Substitutions in a minibinder against a Deinococcus EfeO-type cupredoxin-like domain-containing protein

The target was an EfeO-type cupredoxin-like domain-containing protein from Deinococcus.

Target sequence: MKAGLGAGLLGMGLLAGMVGAQANSTSAQSGAAQVQTVQVKLKEWTLGMQTVNIKGTAARFEVENDGQYPHAFKLEGKLGNQNFEIATPVLRAGEKSVLLVKLPAGTYEADCPVGDHEERGMKNTVVFGKK

Starting binder sequence: MKEVFESEPEEIENSSGKRYRLTARAYADPDDPEPMADFFFIAESEDGKEIFFVYFPDRIPVSGGELSEEDREEVVRKAREKALEFIQ

Computed backbone of the complex, before any changes:
Amino acid sequence: MKAGLGAGLLGMGLLAGMVGAQANSTSAQSGAAQVQTVQVKLKEWTLGMQTVNIKGTAARFEVENDGQYPHAFKLEGKLGNQNFEIATPVLRAGEKSVLLVKLPAGTYEADCPVGDHEERGMKNTVVFGKK
Amino acid sequence: MKEVFESEPEEIENSSGKRYRLTARAYADPDDPEPMADFFFIAESEDGKEIFFVYFPDRIPVSGGELSEEDREEVVRKAREKALEFIQ
Repeated sequence: MKAGLGAGLLGMGLLAGMVGAQANSTSAQSGAAQVQTVQVKLKEWTLGMQTVNIKGTAARFEVENDGQYPHAFKLEGKLGNQNFEIATPVLRAGEKSVLLVKLPAGTYEADCPVGDHEERGMKNTVVFGKK
Repeated sequence: MKEVFESEPEEIENSSGKRYRLTARAYADPDDPEPMADFFFIAESEDGKEIFFVYFPDRIPVSGGELSEEDREEVVRKAREKALEFIQ
């Protein structure tokens, strides 16, 4: 949920008679309220991650291919003894994707799975739930 | 950790009518004296451009190395409920 427009109400022209106060509901926290948004700007030859440290256990990676080659963003690691991996589709130049993850605290690996791009430098270690 | 359940994929929709494919999976440690399963879901939009992978901290008891049918239904229901919160 996003409200992209800032709204400053600075009017002194409000008239008069404001006795009819309205009580608005003030607290609505969505299930996404604790999700850290991380920009990922894929470009030769880096993942272009805004940060590799996630303070909590949930991150919304907003991925954009700012390069000329096809790229993707893959996250992998272990949940207990089980390997997992999850990735965006392969993105052409200018394409965007969102990968939202909620993971246990721990260390994970991110890379581009296209061709030899990881070997060229498109990889990072990512930490969730830094204590 | 050993897989003790994987759901059939199902279609869910967000408030705008956008469709997602949801799958839930559960894992348990067979060496625990009282095994408990962890679970997660994957939800993916039809165009593949929005992908959710959510691990649940809540655990479910495992008996005999498998989830009961009732617990399988509970995993799916919880996954659907949480997925709907995330995909809004």

Binding was never measured, and all structures and outcomes described here were computational predictions.

Step 1 changed binder phenylalanine 52, which rested against target Leu100, to asparagine. The predicted interface was far worse than that of the starting design, which remained the baseline. The binder adopted a different pose, with Asn52 against target Gly11 and Met12. A small polar side chain probably could not replace the ring's hydrophobic contact with Leu100.

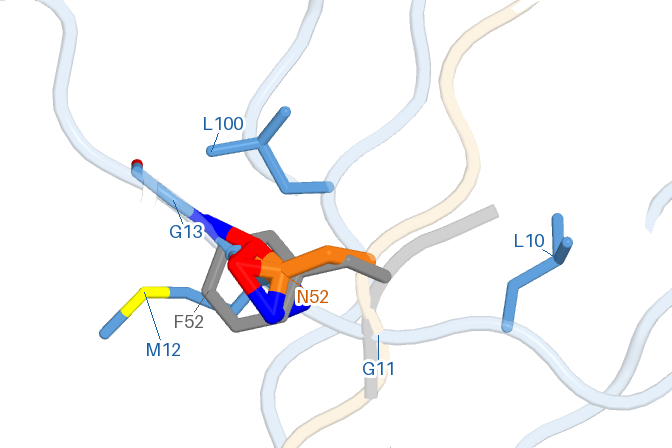
Phenylalanine 52 (gray) to asparagine (orange), with the old binder overlaid on the new pose and target Gly11, Met12 and Leu100 in blue. Each close-up shows one of several predicted models, with close polar atoms joined by dashes; the text counts only contacts that most of the models share.

Step 2 changed binder lysine 49 to isoleucine. This loop lysine formed a salt bridge with target Glu95 and backbone hydrogen bonds with Ser97 and Val98. Interaction was predicted to be favored, and the variant became the baseline. Ile49 kept the backbone bonds in a shifted pose, so the salt bridge appeared dispensable, although the contacts did not explain the gain.

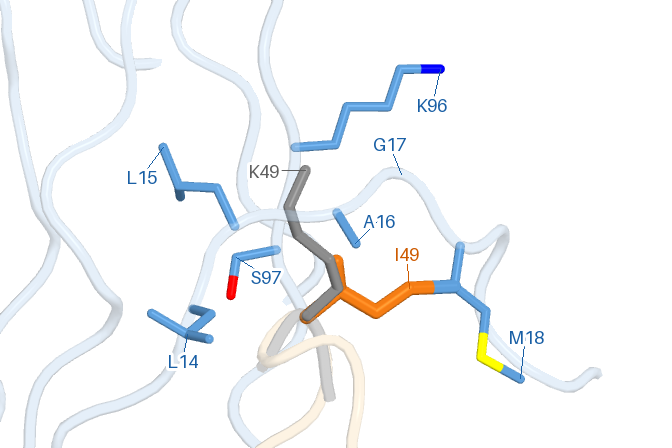
Lysine 49 to isoleucine, with target Lys96 and Ser97.

Step 3 changed binder tyrosine 27 to proline, tyrosine 55 to glutamate and arginine 59 to lysine. Tyr27 touched target Leu5, Tyr55 lay against target Leu79 and Pro104 and paired with the Lys102 backbone, and Arg59 had no stable contact. The set was predicted to reduce affinity greatly. In a different pose, Pro27 grazed target Gln82, Glu55 kept the tyrosine's partners and Lys59 remained free. Proline may have disturbed its strand, or glutamate may have suited its nonpolar neighbors poorly.

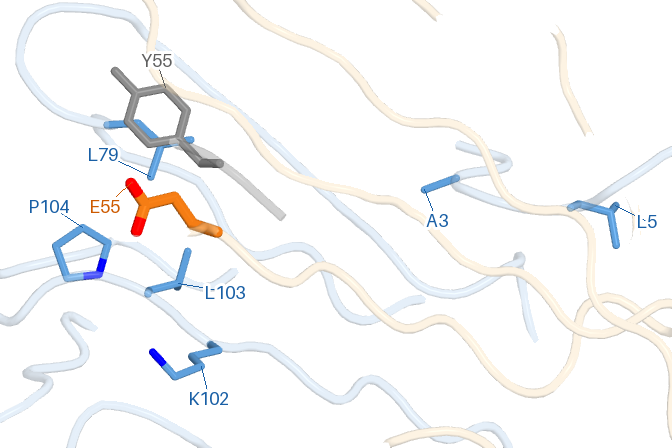
Tyrosine 55 to glutamate, with target Leu79, Lys102 and Pro104.

Step 4 changed binder glutamate 34 to aspartate, glutamate 44 to lysine and aspartate 47 to asparagine, all at positions without lasting target contact. Together they weakened predicted affinity. The new residues were also unengaged, but the pose shifted, and target Leu79 met binder Phe40 instead of Tyr55. No single substitution could be blamed.

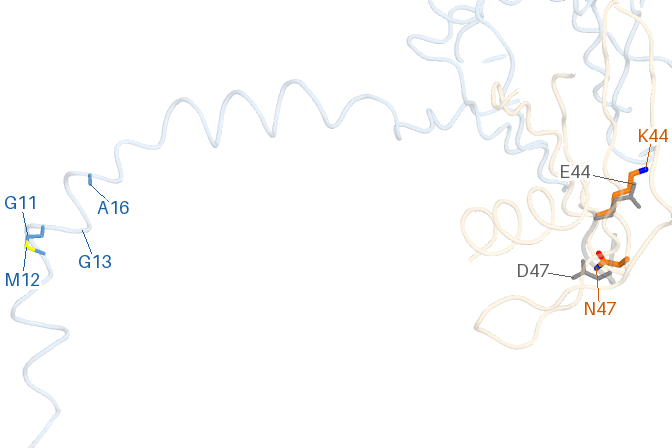
Glutamate 44 to lysine and aspartate 47 to asparagine, with target Gly11, Met12, Gly13 and Ala16.

Step 5 changed binder tyrosine 27, a strand residue touching target Leu5, to phenylalanine. In the modelled complex, the variant bound less favorably than the baseline. Phe27 found no consistent partner, and the lost packing may have accounted for the decline in this background.

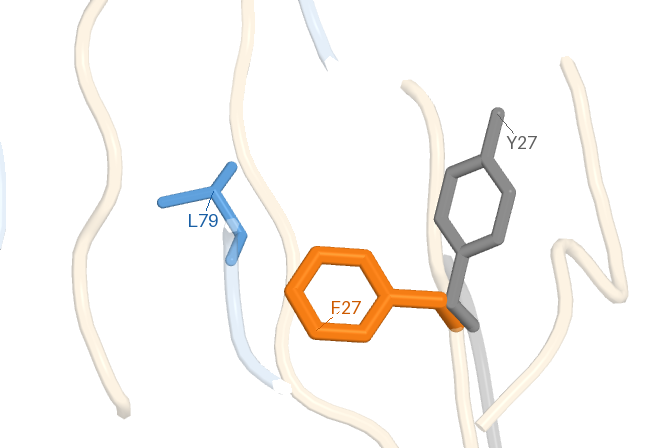
Tyrosine 27 to phenylalanine, with target Leu79.

Step 6 changed glutamine 88, the binder's unengaged C-terminal residue, to asparagine. This greatly weakened predicted binding. Asn88 brushed target Ser30, and binder Phe86 gained contact with target Ala32 as the pose moved. These small differences did not explain so large a loss.

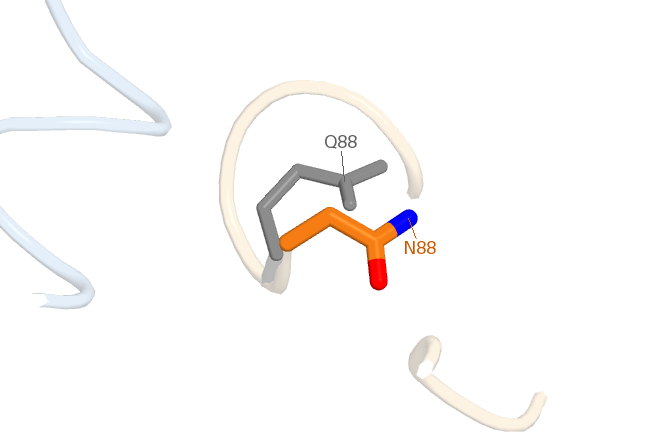
Glutamine 88 to asparagine, with no target residue near enough to draw.

Step 7 changed binder tyrosine 55, whose ring lay against target Leu79 and Pro104, to lysine. The computed interface was worse than that of the baseline. Lys55 retained both contacts and the backbone bond to target Lys102, but its flexible, charged chain may have covered this nonpolar patch less well in this setting.

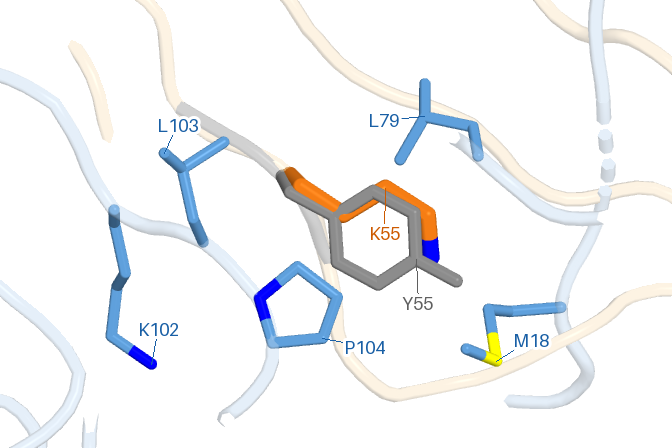
Tyrosine 55 to lysine, with target Met18, Leu79, Lys102 and Pro104.

Step 8 changed binder serine 16 to arginine, tyrosine 27 to phenylalanine and isoleucine 49 back to lysine. Ser16 had no stable contact, Tyr27 touched target Leu5, and the Ile49 backbone bonded to target Ser97 and Val98. Under this combination, modelled interaction was favored, and all three substitutions entered the baseline. Phe27 now met target Gln82, Lys49 regained its salt bridge to target Glu95, and Arg16 stayed free. Phe27 and Lys49 had each fared worse in single comparisons, so their effects probably depended on context, or Arg16 acted indirectly.

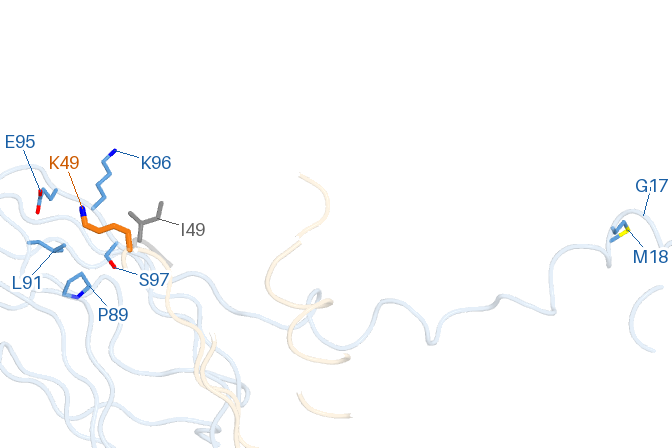
Isoleucine 49 to lysine, with target Pro89, Leu91, Glu95 and Ser97.

Step 9 changed binder threonine 23 to valine, tyrosine 55 to lysine and lysine 78 to arginine. Of these, only Tyr55 engaged the target, at Leu79, Lys102 and Pro104. The set was predicted to roughly preserve affinity and was not adopted. Lys55 kept those partners, while Val23 and Arg78 had none. The accompanying substitutions or the new baseline may have offset the earlier cost of lysine.

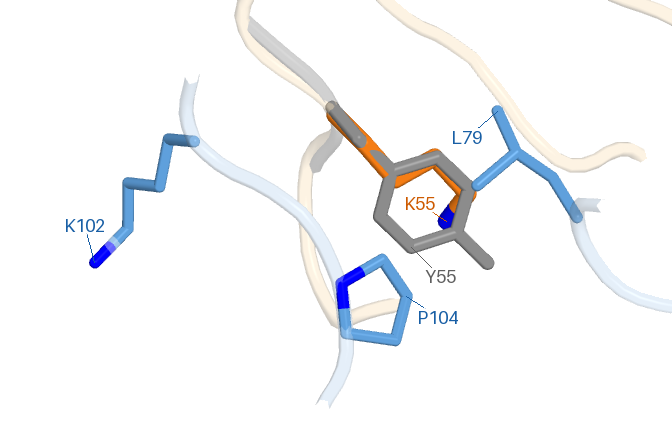
Tyrosine 55 to lysine, with target Leu79, Lys102 and Pro104.

Step 10 changed binder glutamate 11, a strand residue outside the interface, to threonine. This left predicted affinity about as it was, and the baseline stood. Thr11 likewise made no lasting contact, which probably explained the lack of effect.

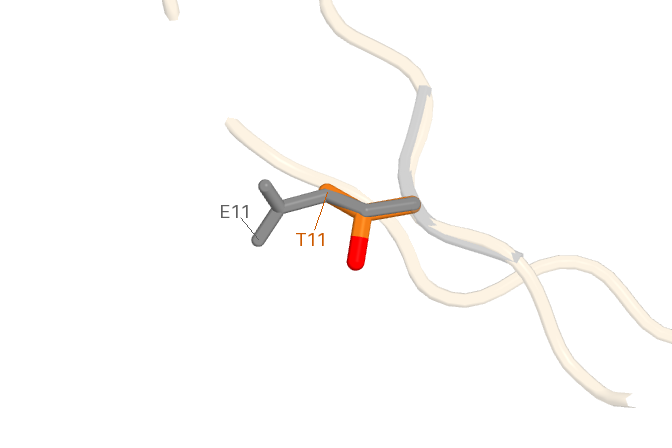
Glutamate 11 to threonine, with no target residue within drawing range.

Step 11 changed binder lysine 49, again paired with target Glu95, to leucine. In the modelled complex, the variant bound about as favorably as the baseline, which was retained. Leu49 lost the salt bridge but kept the backbone bonds to target Ser97 and Val98, suggesting again that the charge was not essential.

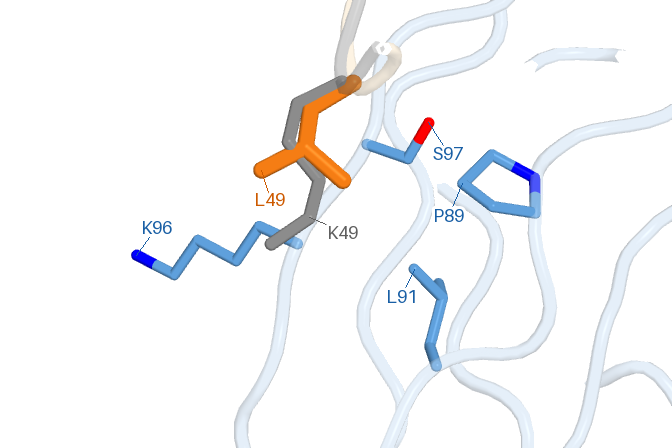
Lysine 49 to leucine, with target Pro89, Leu91, Lys96 and Ser97.

Step 12 changed binder tyrosine 55, which covered target Leu79 and Pro104, to leucine. The substitution sharply weakened computed binding. Leu55 kept the same partners, but binder Ile51 lost contact with target Thr88. Hydrophobicity alone thus seemed insufficient, and a branched side chain may have seated the strand differently from a flat ring.

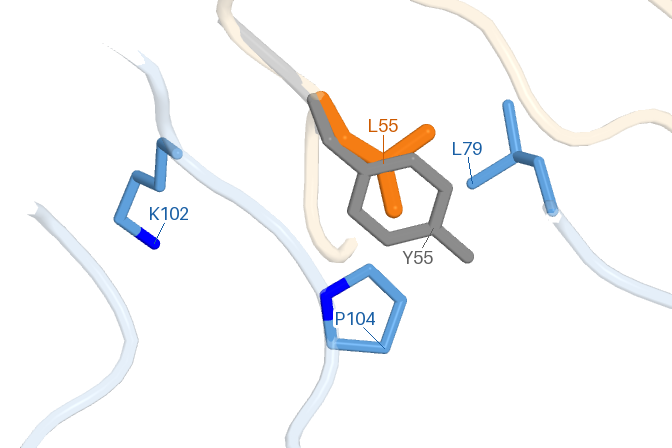
Tyrosine 55 to leucine, with target Leu79, Lys102 and Pro104.

Step 13 changed binder phenylalanine 53 to glutamate. The ring sat among target Leu79, Phe84, Ile86 and Leu103, and its backbone paired with Leu100 and Lys102. The predicted interface was far worse than that of the baseline. No reliable pose emerged, probably because burying a carboxylate in this hydrophobic pocket would strip away its water without offering a compensating charge.

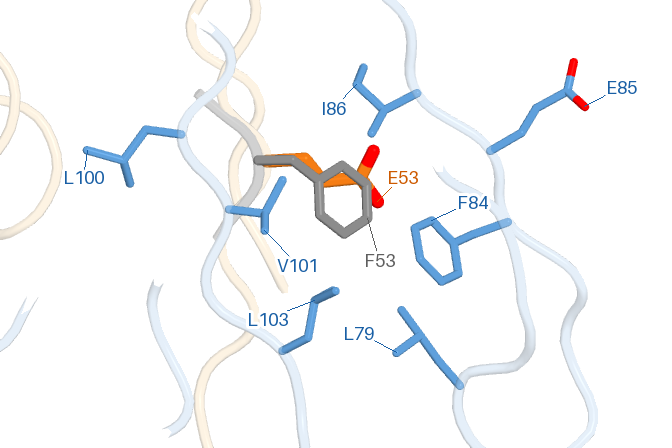
Phenylalanine 53 to glutamate, overlaid on the earlier pose, with target Leu79, Phe84, Ile86 and Leu103.

Step 14 changed binder phenylalanine 40 to tryptophan, isoleucine 51 to serine and phenylalanine 53 to leucine. Phe40 grazed target Leu79, Ile51 lay against target Ile86, Thr88 and Leu99, and Phe53 filled the hydrophobic pocket. Interaction was predicted to be strongly disfavored. Trp40 reached target Leu79 and Gln82, but side-chain packing shrank to Ile86 for Ser51 and to Phe84 and Ile86 for Leu53. The backbone bonds survived, so reduced nonpolar packing was a plausible cause, although no substitution was tested alone.

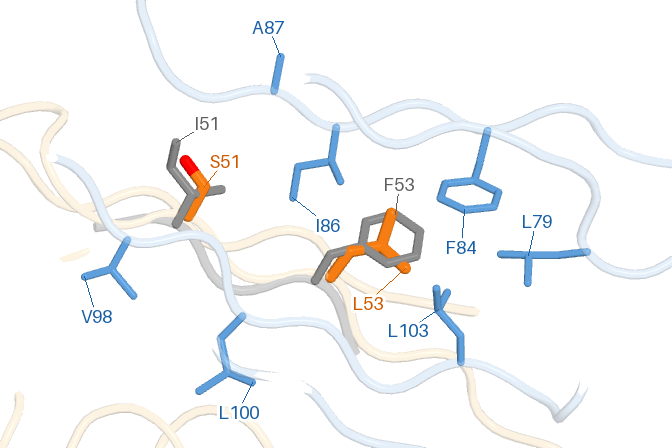
Phenylalanine 53 to leucine and isoleucine 51 to serine, with target Leu79, Phe84, Ile86 and Leu103.

Step 15 changed binder methionine 1, which rested on target Asn81 and Gln82, to glycine. This was predicted to enhance affinity, and the variant became the baseline. Gly1 formed a main-chain hydrogen bond with the backbone of target Asn81. Removing the side chain probably let the binder's terminus approach that target loop more closely.

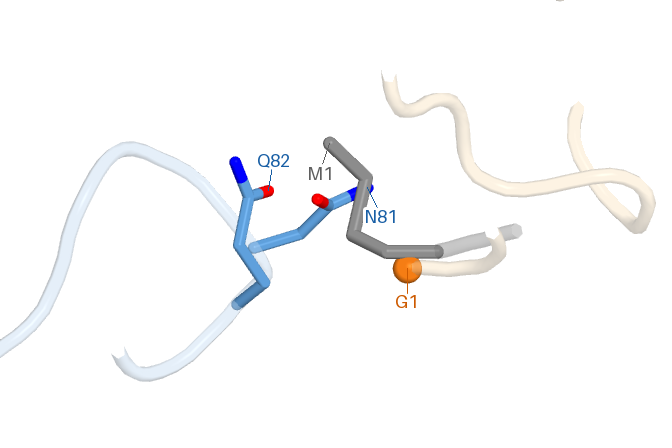
Methionine 1 to glycine, with target Asn81 and Gln82.

Step 16 changed binder phenylalanine 27 to tyrosine, aspartate 29 to alanine and glutamate 85 to arginine. The original residues touched target Gln82, Asn81 and, faintly, Ala32, respectively. The combination greatly weakened predicted affinity. Tyr27 still met Gln82, but Ala29 only skimmed Asn81, Arg85 had no stable partner, and binder Lys49 lost a contact with target Leu91. Looser packing at these target loops may have contributed, but the individual effects were unresolved.

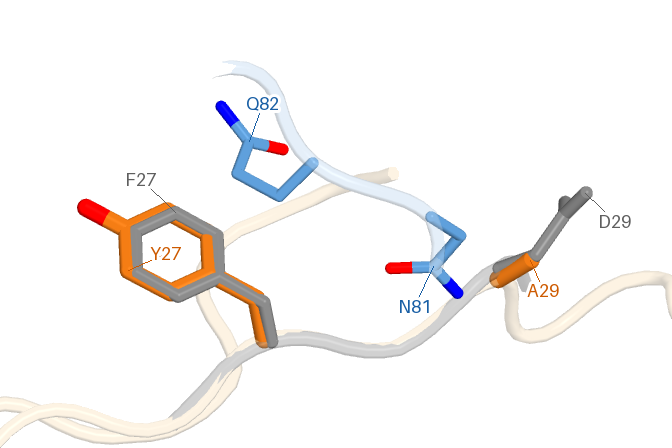
Phenylalanine 27 to tyrosine and aspartate 29 to alanine, with target Asn81 and Gln82.

Step 17 changed binder phenylalanine 52 to tyrosine, phenylalanine 53 to leucine and lysine 82 to glutamate. Phe52 touched target Leu100, Phe53 occupied the pocket, and Lys82, on the helix, was unengaged. The modelled variant bound about as favorably as the baseline and was not carried forward. Tyr52 kept its contact, while Leu53 lost target Leu79 and Leu103. A new salt bridge from Glu82 to target Lys102, and hydrogen bonds from binder Phe27 and Asp38 to target Asn81, may have compensated.

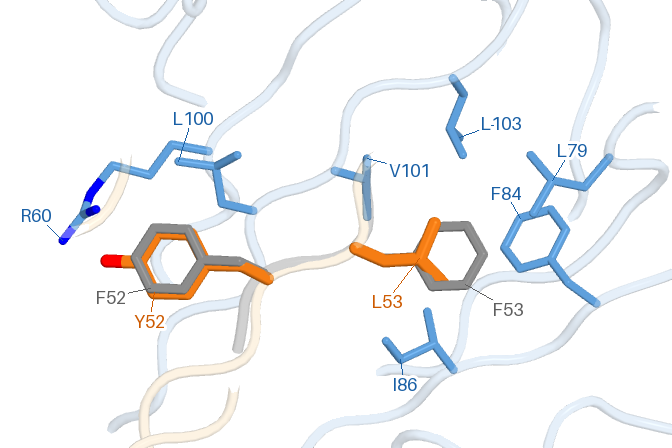
Phenylalanine 53 to leucine and phenylalanine 52 to tyrosine, with target Arg60, Phe84, Ile86 and Leu100.

Step 18 changed binder tyrosine 55, still against target Leu79 and Pro104, to glutamine. This weakened predicted binding. Gln55 kept Pro104 and the backbone bond to target Lys102 but lost Leu79. Binder Gly1 and Ile42 also parted from target Asn81 and Ile86, respectively, suggesting that the smaller polar residue loosened the wider interface.

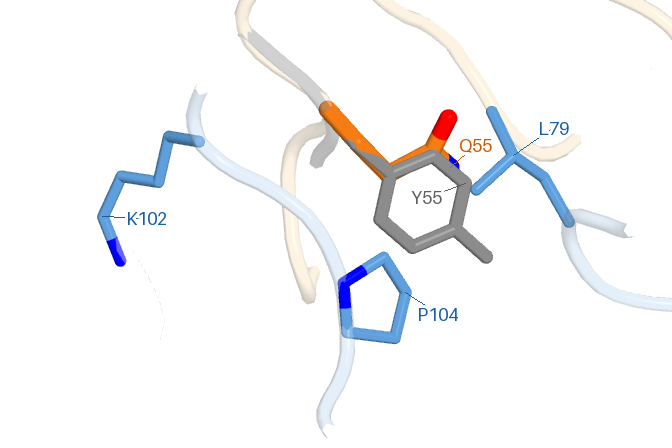
Tyrosine 55 to glutamine, with target Leu79, Lys102 and Pro104.

Step 19 changed binder isoleucine 51 to leucine, phenylalanine 53 to proline and valine 54 to alanine. Ile51 and Phe53 packed around target Ile86 and together paired with the backbone of Val98, Leu100 and Lys102, while Val54 leaned on Lys102. The computed interface was far worse than that of the baseline, and the binder could not be placed reliably. Proline lacks the amide hydrogen used in strand pairing and may have broken it, although the other substitutions could also have contributed.

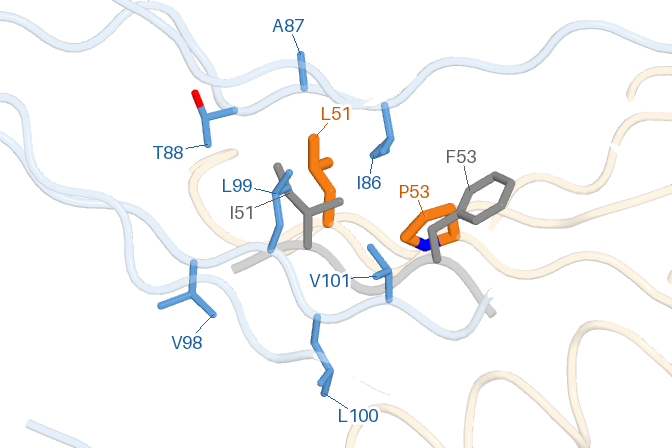
Phenylalanine 53 to proline and isoleucine 51 to leucine, with target Ile86, Thr88, Val98 and Leu100.

The best design came from step 15 and differed from the start by methionine 1 to glycine, serine 16 to arginine and tyrosine 27 to phenylalanine. Its interface was modelled with confidence and was predicted to be far better than the starting one.

Final binder sequence: GKEVFESEPEEIENSRGKRYRLTARAFADPDDPEPMADFFFIAESEDGKEIFFVYFPDRIPVSGGELSEEDREEVVRKAREKALEFIQ

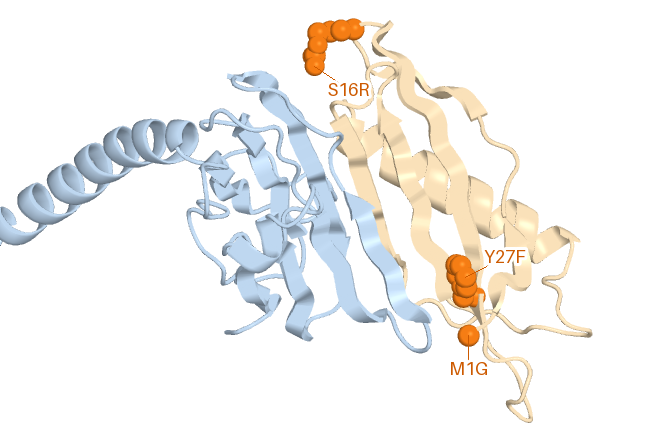
The whole final complex, with the target in pale blue, the binder in pale orange and side chains that differ from the start as orange spheres.

Overall, the predictions favored a binder whose residues 49 to 55 paired, backbone to backbone, with the target strand from Val98 to Lys102 and laid nonpolar side chains over the adjoining surface. The preferred residues were isoleucine at 51 against target Ile86, Thr88 and Leu99, an aromatic at 52 against Leu100, phenylalanine at 53 in the pocket of Leu79, Phe84, Ile86 and Leu103, and tyrosine at 55 over Leu79 and Pro104. Binder position 49 accepted lysine or an aliphatic residue, while Gly1, Phe27 and Asp29 engaged target Asn81 and Gln82. The predictions argued against proline or small polar residues in the pairing strand, glutamate in the pocket, and replacement of Tyr55. Leucine at 53 and lysine at 55 were tolerated only alongside other substitutions.